# Changes to a minibinder against an anti-sigma regulatory factor

The target was an anti-sigma regulatory factor from a Marinimicrobia bacterium.

Target sequence: MVSNNFPKGTEVDLKIPMVPDMELAAAKTAEAMAEYAHFSDDEIEEIKMAIIETCINAFEHSESMDRNVYITFHVDKKKMVVQIMDKGKGFVKKDVETPDIAKKIHAEYKRGWGMQLIESLMDEVDIQSGDDGTVVSLTKFI

Starting binder sequence: SRAERAIEAFRPMLERFLPAAEPDTNPRNQRRRAAREERTGLTREEVAELLLERYIHYMRSAQ

This is the structural model for those sequences.
Amino acid sequence: MVSNNFPKGTEVDLKIPMVPDMELAAAKTAEAMAEYAHFSDDEIEEIKMAIIETCINAFEHSESMDRNVYITFHVDKKKMVVQIMDKGKGFVKKDVETPDIAKKIHAEYKRGWGMQLIESLMDEVDIQSGDDGTVVSLTKFI
Amino acid sequence: SRAERAIEAFRPMLERFLPAAEPDTNPRNQRRRAAREERTGLTREEVAELLLERYIHYMRSAQ
């Protein structure tokens, strides 16, 4: 009898450049981890599509100067959590008089169907956006 | 073209969102999917259509 041998709280970190096709590398990493965790084929494709959509949103809208997306994959017995982060150029204190840029980016993300689409694919979705960038946390329960 | 390659890479993922030959019979998965549809107001077919349009737009703008 073969059991799931992932160590408790297994974590993988991936850094991809914000260039076309690199979102597919993130999707392949998620596929491998989700297969080992015994997600169904439908669930695996949902995870992959959510990651692709999230990466594309970052590629299109991030003001990051380093032009990389940083992804953390965490899987345990109960769930898979993927955190997708970009390092924005910062909403620094000396520009504090107008926080509209962060609100505008969040609103475009939501109006562009991105959030609603990702929510259709994952069990929980959280987006934290601020002066040091954006973190999107995607959760699918086993 | 680049757009054509992107559509072909994305097509297999989308096909699993349309009514599959084998419906998912696991009650837990059915409940979770229904909850997501209720929360978002989007059917699986609508999600597939929007994701395809989104990806095509991305590939065109990335040129």

All structures here were computed, and every statement about binding is a prediction drawn from those models rather than a measurement.

## I56L

The binder's Ile56, in helix 3, had no consistent contact with the target. With I56L, the mutant was predicted to match the template, which at this point was the starting design. Leucine made no lasting contact either, probably explaining why the change mattered little. The template was kept.

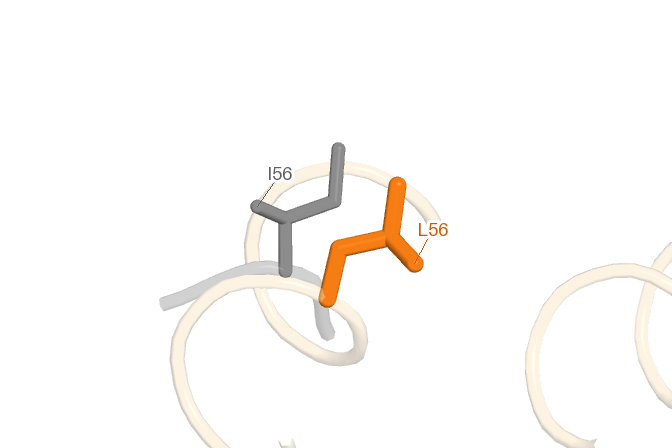
I56L, with the old side chain in gray and the new in orange; target residues, blue in these close-ups, are too distant to appear. Only one of the repeated predictions is pictured each time, with dashes for its possible hydrogen bonds; some don't hold up in repeat predictions, and the text doesn't count them.

## Y58M

Tyr58, in the binder's helix 3, lay against the target's Ile56, Phe59 and Glu60. Y58M was expected to weaken binding and was dropped. The mutant could not be placed reliably on the target, but a flexible methionine plausibly covered this patch less well than a broad ring.

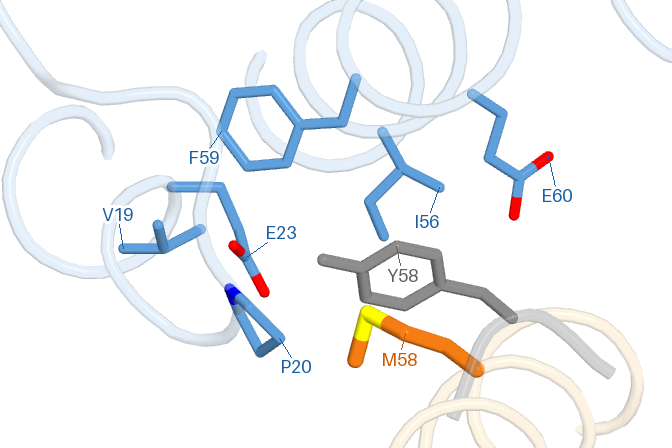
Y58M beside the target's Ile56, Phe59 and Glu60.

## R32E/V47S

Arg32, in binder helix 2, rested on the target's Phe141 and hydrogen-bonded to its backbone. Val47, in helix 3, grazed the target's Leu117, Ser120 and Leu121. Once R32E/V47S was made, the predicted interaction was severely undermined, so neither change was kept. No dependable complex emerged. Either a carboxylate near the target's Asp123 or a hydroxyl beside its leucines could have been responsible.

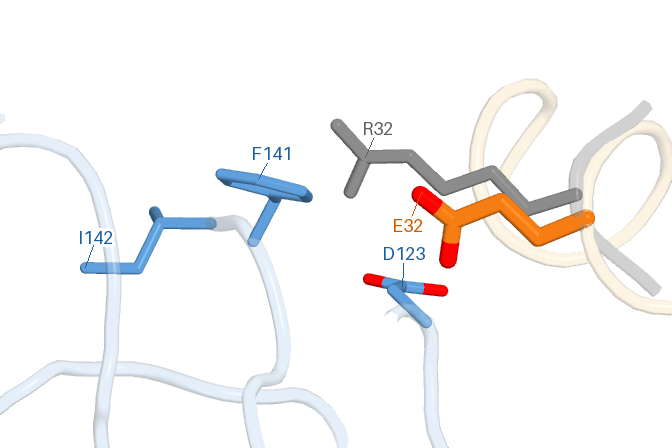
R32E near the target's Asp123, Phe141 and Ile142.

## L51Y

The binder's Leu51, in helix 3, nestled among the target's Met49, Glu53 and Leu117. Following L51Y, the complex was predicted to be far less stable, and leucine stayed. The mutant's position was uncertain, though tyrosine was probably too bulky for the site.

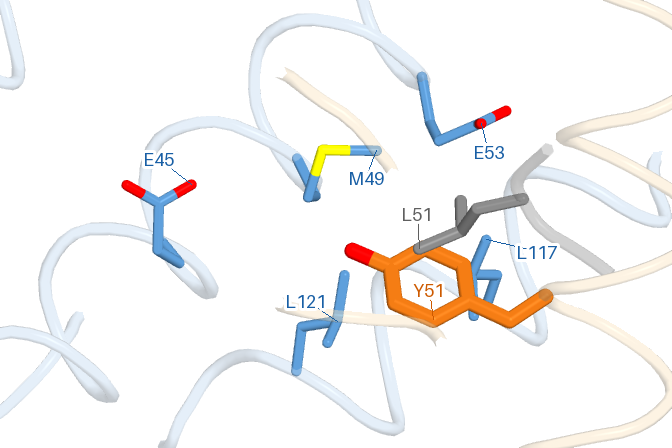
L51Y among the target's Met49, Glu53, Leu117 and Leu121.

## R54E

From binder helix 3, Arg54 formed salt bridges with the target's Glu53 and Glu60 and a hydrogen bond with its Asn57. Taken alone, the R54E mutant looked likely, in the prediction, to bind less tightly than the template, and it was set aside. Its arrangement was unresolved, but reversing the charge presumably turned attraction to the glutamates into repulsion.

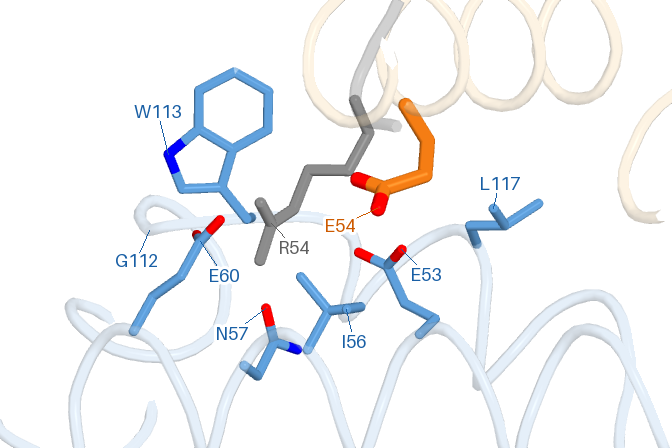
R54E facing the target's Glu53, Asn57 and Glu60.

## R44N

Arg44, early in binder helix 3, made a salt bridge with the target's Glu46. When the binder carried R44N, its predicted affinity fell, so arginine was retained. The model gave no trustworthy placement. Asparagine, short and neutral, probably could not replace the ion pair.

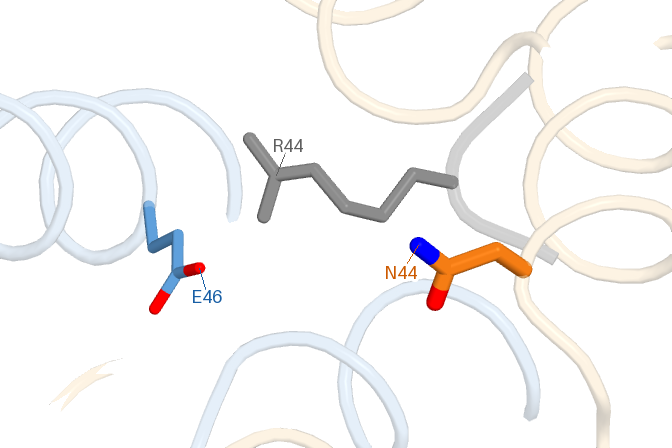
R44N near the target's Glu46.

## R2S/R39S

The binder's Arg2, in helix 1, touched the target's Pro20, while Arg39, in helix 2, hydrogen-bonded to the target backbone at Glu119 and Met122. With R2S/R39S, the template was predicted to be roughly equalled, and it stayed in place. Neither serine engaged the target, and the binder's Arg32 traded its backbone hydrogen bond for a salt bridge with the target's Asp123. The two replaced arginines therefore seemed dispensable.

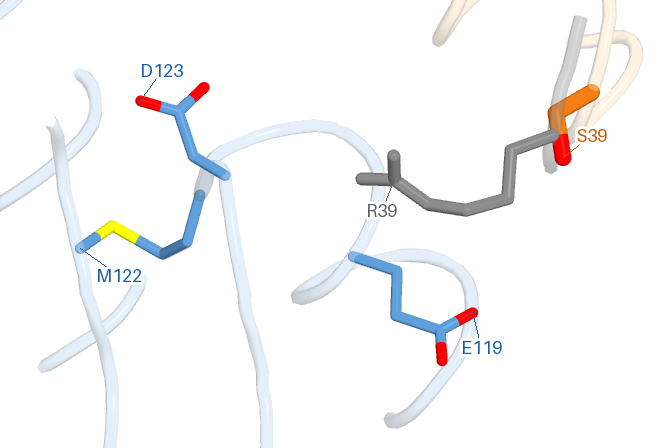
R39S near the target's Glu119, Met122 and Asp123.

## D24R/R28K

Asp24, in a binder loop, sat close to the like-charged Asp42 of the target. Arg28, in helix 2, paired with the target's Glu43 and hydrogen-bonded to its Ile142 backbone. D24R/R28K was expected to improve binding greatly, and the mutant became the template.

Arg24 leaned on the target's Asp41 and made both a salt bridge and a backbone-to-backbone hydrogen bond with its Asp42. Lys28 kept only the bond to Ile142, and the binder's Thr25 gained a hydrogen bond to the target's Ser40. Relief of charge repulsion is a plausible explanation, although the two changes were not tested separately.

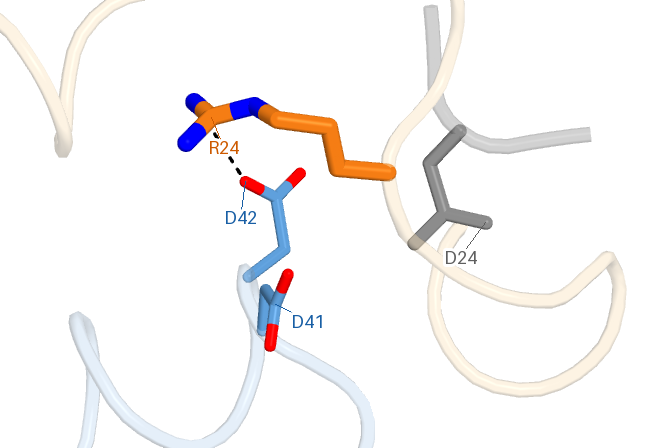
D24R beside the target's Asp41 and Asp42, with the old binder superimposed on the new pose.

## F10Y

Phe10, in binder helix 1, lay on the target's Met49 and Ile52. After F10Y, the predicted interaction was preserved, and the template was unchanged. Tyrosine covered the same residues, suggesting that the ring did the work and the hydroxyl added little.

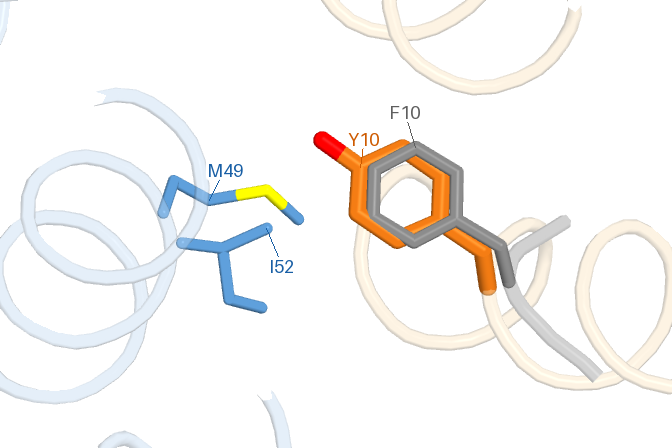
F10Y against the target's Met49 and Ile52.

## Y55M

The binder's Tyr55, in helix 3, hydrogen-bonded to the target's Glu23 and pressed against its Ile52 and Ile56. Following Y55M, the modelled complex was less stable, and the change was discarded. Methionine held none of these contacts. The site apparently suited tyrosine's combination of a nonpolar ring and a hydrogen-bond donor.

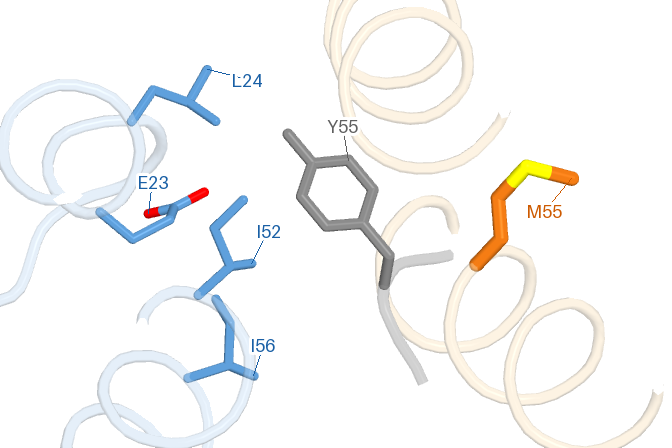
Y55M near the target's Glu23, Ile52 and Ile56.

## H57R

His57, in binder helix 3, only brushed the target's Glu60. On its own, H57R gave a mutant that, by prediction, might well bind as tightly as the template, which was kept. Arginine found no stable partner, so a positive charge merely near an acid seemed insufficient.

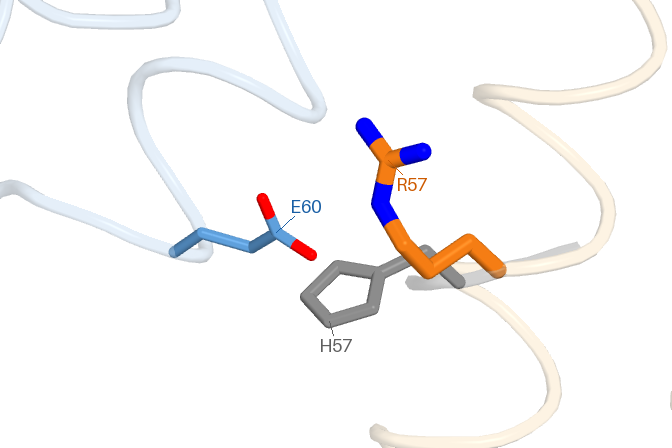
H57R near the target's Glu60.

## R33Y/A62K

Arg33, in binder helix 2, formed salt bridges with the target's Asp42 and Glu46, and Ala62, in helix 3, touched its Pro20. With R33Y/A62K on the binder, predicted affinity fell sharply, and both changes were dropped. Tyr33 merely rested on Asp42, while Lys62 still touched Pro20. The lost salt bridges were the likelier cause, but the pairing left this unproven.

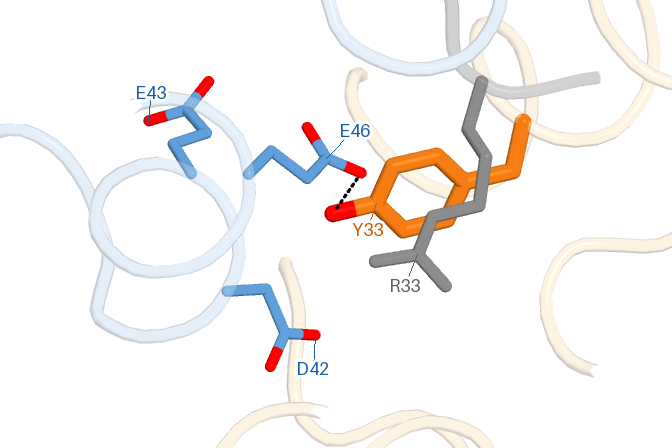
R33Y beside the target's Asp42, Glu43 and Glu46.

## F10N

The template still had Phe10 on the target's Met49 and Ile52. Against the F10N mutant, the template was predicted to be much the better binder, and it remained. Asn10 made no persistent contact, and the binder's Met13 and Leu14 also lost the target's Met49. Since tyrosine had been tolerated, this hydrophobic patch probably required a large side chain with a nonpolar face.

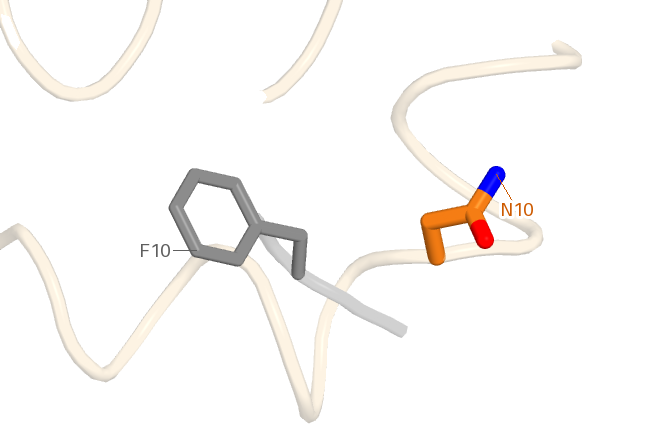
F10N, with the old binder superimposed on the new pose and no target residue near enough to show.

## R36E/Y58W

Arg36, in binder helix 2, formed salt bridges with the target's Glu46 and Asp123, hydrogen-bonded to its Ser120 backbone and lay along Ser120 to Met122. The binder's Tyr58 covered the target's Pro20, Ile56, Phe59 and Glu60. R36E/Y58W was expected to weaken binding greatly and was not adopted.

Glu36 touched only Ser120, whereas Trp58 kept the ring's contacts and added a hydrogen bond to the target's Glu23. This pointed toward the charge reversal, though neither change was isolated.

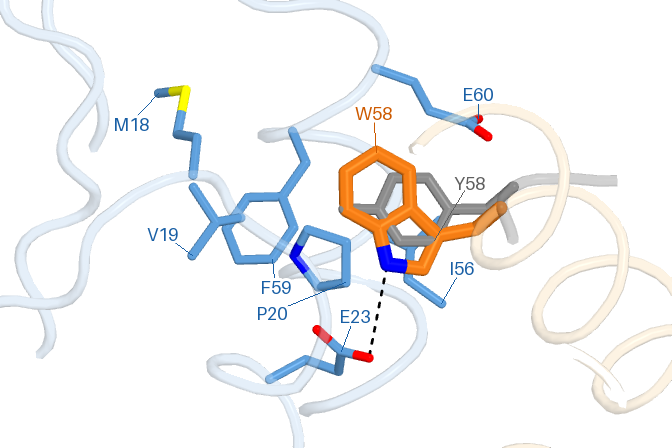
Y58W near the target's Pro20, Glu23, Ile56, Phe59 and Glu60.

## K28L

The binder's Lys28, in helix 2, hydrogen-bonded to the backbone of the target's Ile142. Once K28L was made, the predicted interaction remained about as strong, and the template stood. Leucine only skimmed Ile142, so neither the lysine's charge nor its hydrogen bond appeared essential.

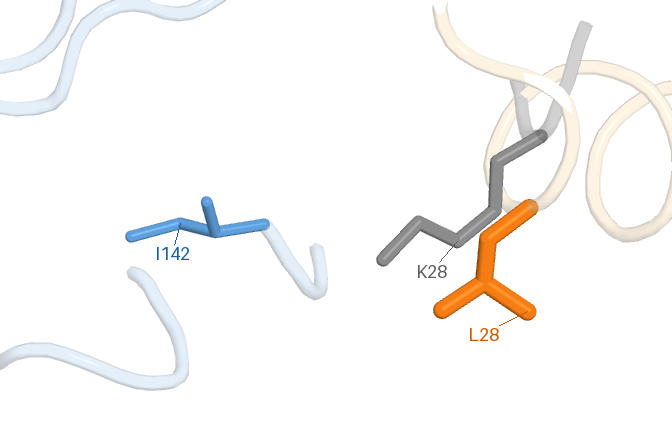
K28L beside the target's Ile142.

## M59R

Met59, in binder helix 3, rested on the target's Pro20. Following M59R, the complex was predicted to be more stable, and this mutant became the template. Arginine kept that contact and added salt bridges to the target's Asp21 and Glu23, while the binder's Tyr58 gained a hydrogen bond to Glu23. A long side chain with a charged tip probably suited a proline flanked by acids. The gain came even though the binder's Arg24 lost its bonds to the target's Asp42.

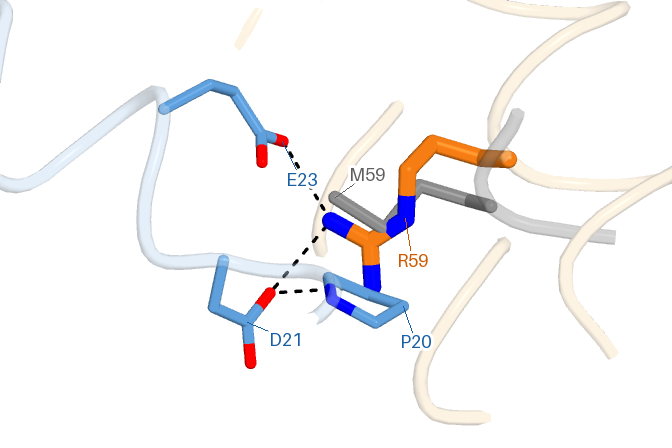
M59R beside the target's Pro20, Asp21 and Glu23.

## N29S

Asn29, in binder helix 2, touched and hydrogen-bonded to the target's Glu43. Taken alone, the N29S mutant was predicted to bind about as tightly as the template and was not carried forward. Serine kept the hydrogen bond, suggesting that either small donor served.

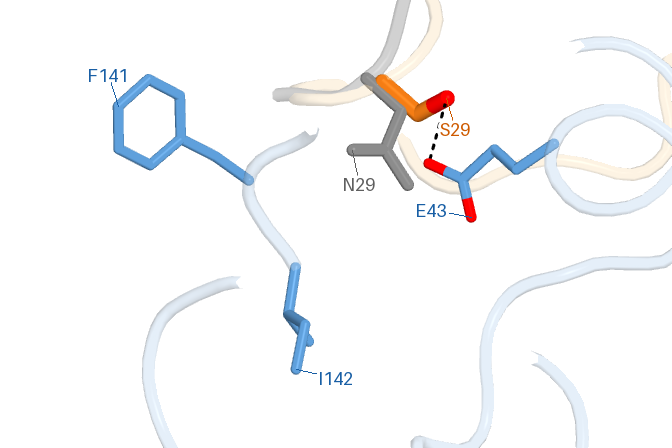
N29S near the target's Glu43, Phe141 and Ile142.

## A6S

Ala6, in binder helix 1, made glancing contact with the target's Asp21. When the binder carried A6S, its predicted affinity held steady, and alanine stayed. Serine hydrogen-bonded to Asp21, but the binder's Arg59 lost its salt bridge to the target's Glu23, perhaps cancelling any benefit.

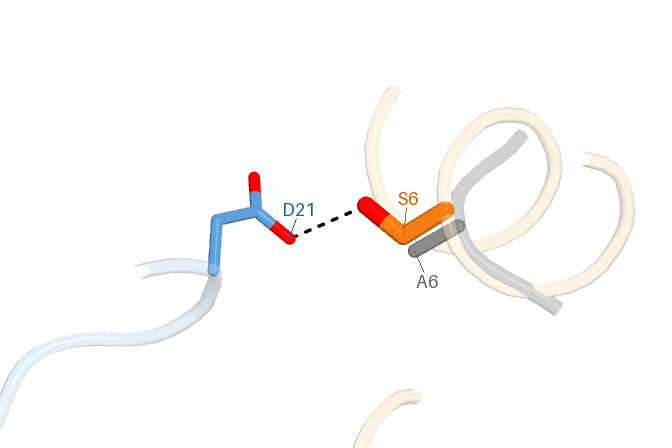
A6S beside the target's Asp21.

## L51Y

In the current template, Leu51 contacted the target's Met49, Glu53, Leu117 and Leu121. With L51Y introduced here, the template was predicted to be by far the better binder and was retained. Tyrosine hydrogen-bonded to the target backbone at Met49 and Glu53 but lost Leu117. The binder's Phe10 also lost the target's Met49, and its Thr40 lost contacts with the target's Gln116 and Ser120. As before, the ring was probably too large, disturbing the surrounding fit.

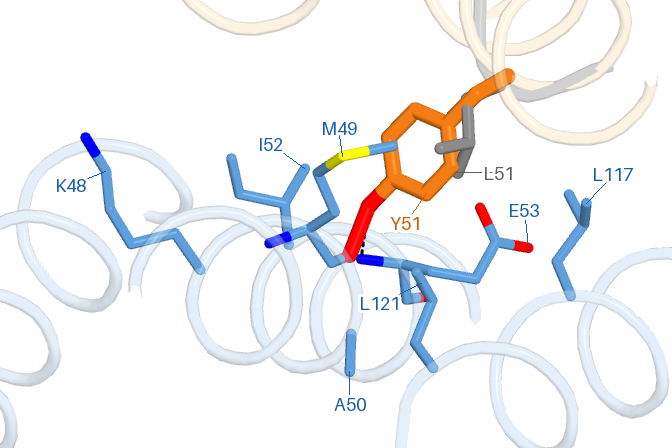
L51Y among the target's Met49, Glu53, Leu117 and Leu121.

## The final design and the target's preferences

The best design carried D24R/R28K/M59R and was predicted to bind far better than the starting binder, with a confidently modelled interface.

Final binder sequence: SRAERAIEAFRPMLERFLPAAEPRTNPKNQRRRAAREERTGLTREEVAELLLERYIHYRRSAQ

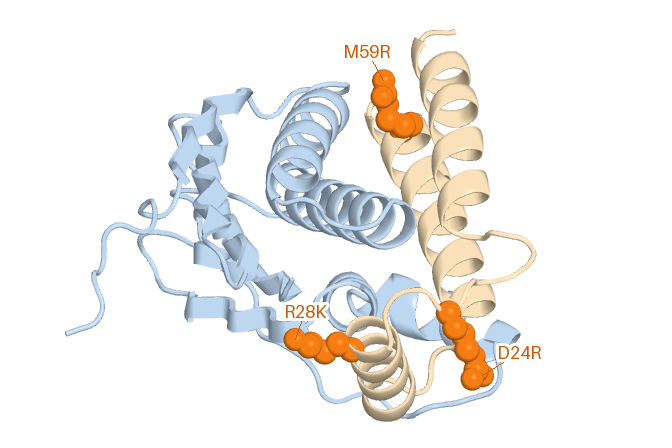
The final complex, with the target in pale blue, the binder in pale orange and the side chains that differ from the start as orange spheres.

The predictions favored a nonpolar center with closely fitted side chains. On the binder, this meant phenylalanine or tyrosine at position 10 over the target's Met49 and Ile52, leucine at 51 against its Met49 and Leu117, and tyrosines at 55 and 58 spanning its Glu23 and Ile56.

Around that center, they favored positive charges that reached the target's acids: binder Arg44 to Glu46, Arg54 to Glu53, and Arg59 to Asp21 and Glu23. The binder's Arg33 and Arg36, which converged on the target's Glu46, also looked important, though each was changed only in a double mutant. Arginine seemed preferable to aspartate at binder position 24, perhaps mainly for removing repulsion, since it held no steady contact in the final model.

Binder positions 2, 6, 28, 29, 39, 56 and 57 tolerated the changes tried. The predictions argued against acids facing the target's acids, a small polar residue at binder position 10, a bulky ring at 51, and methionine in place of either interface tyrosine.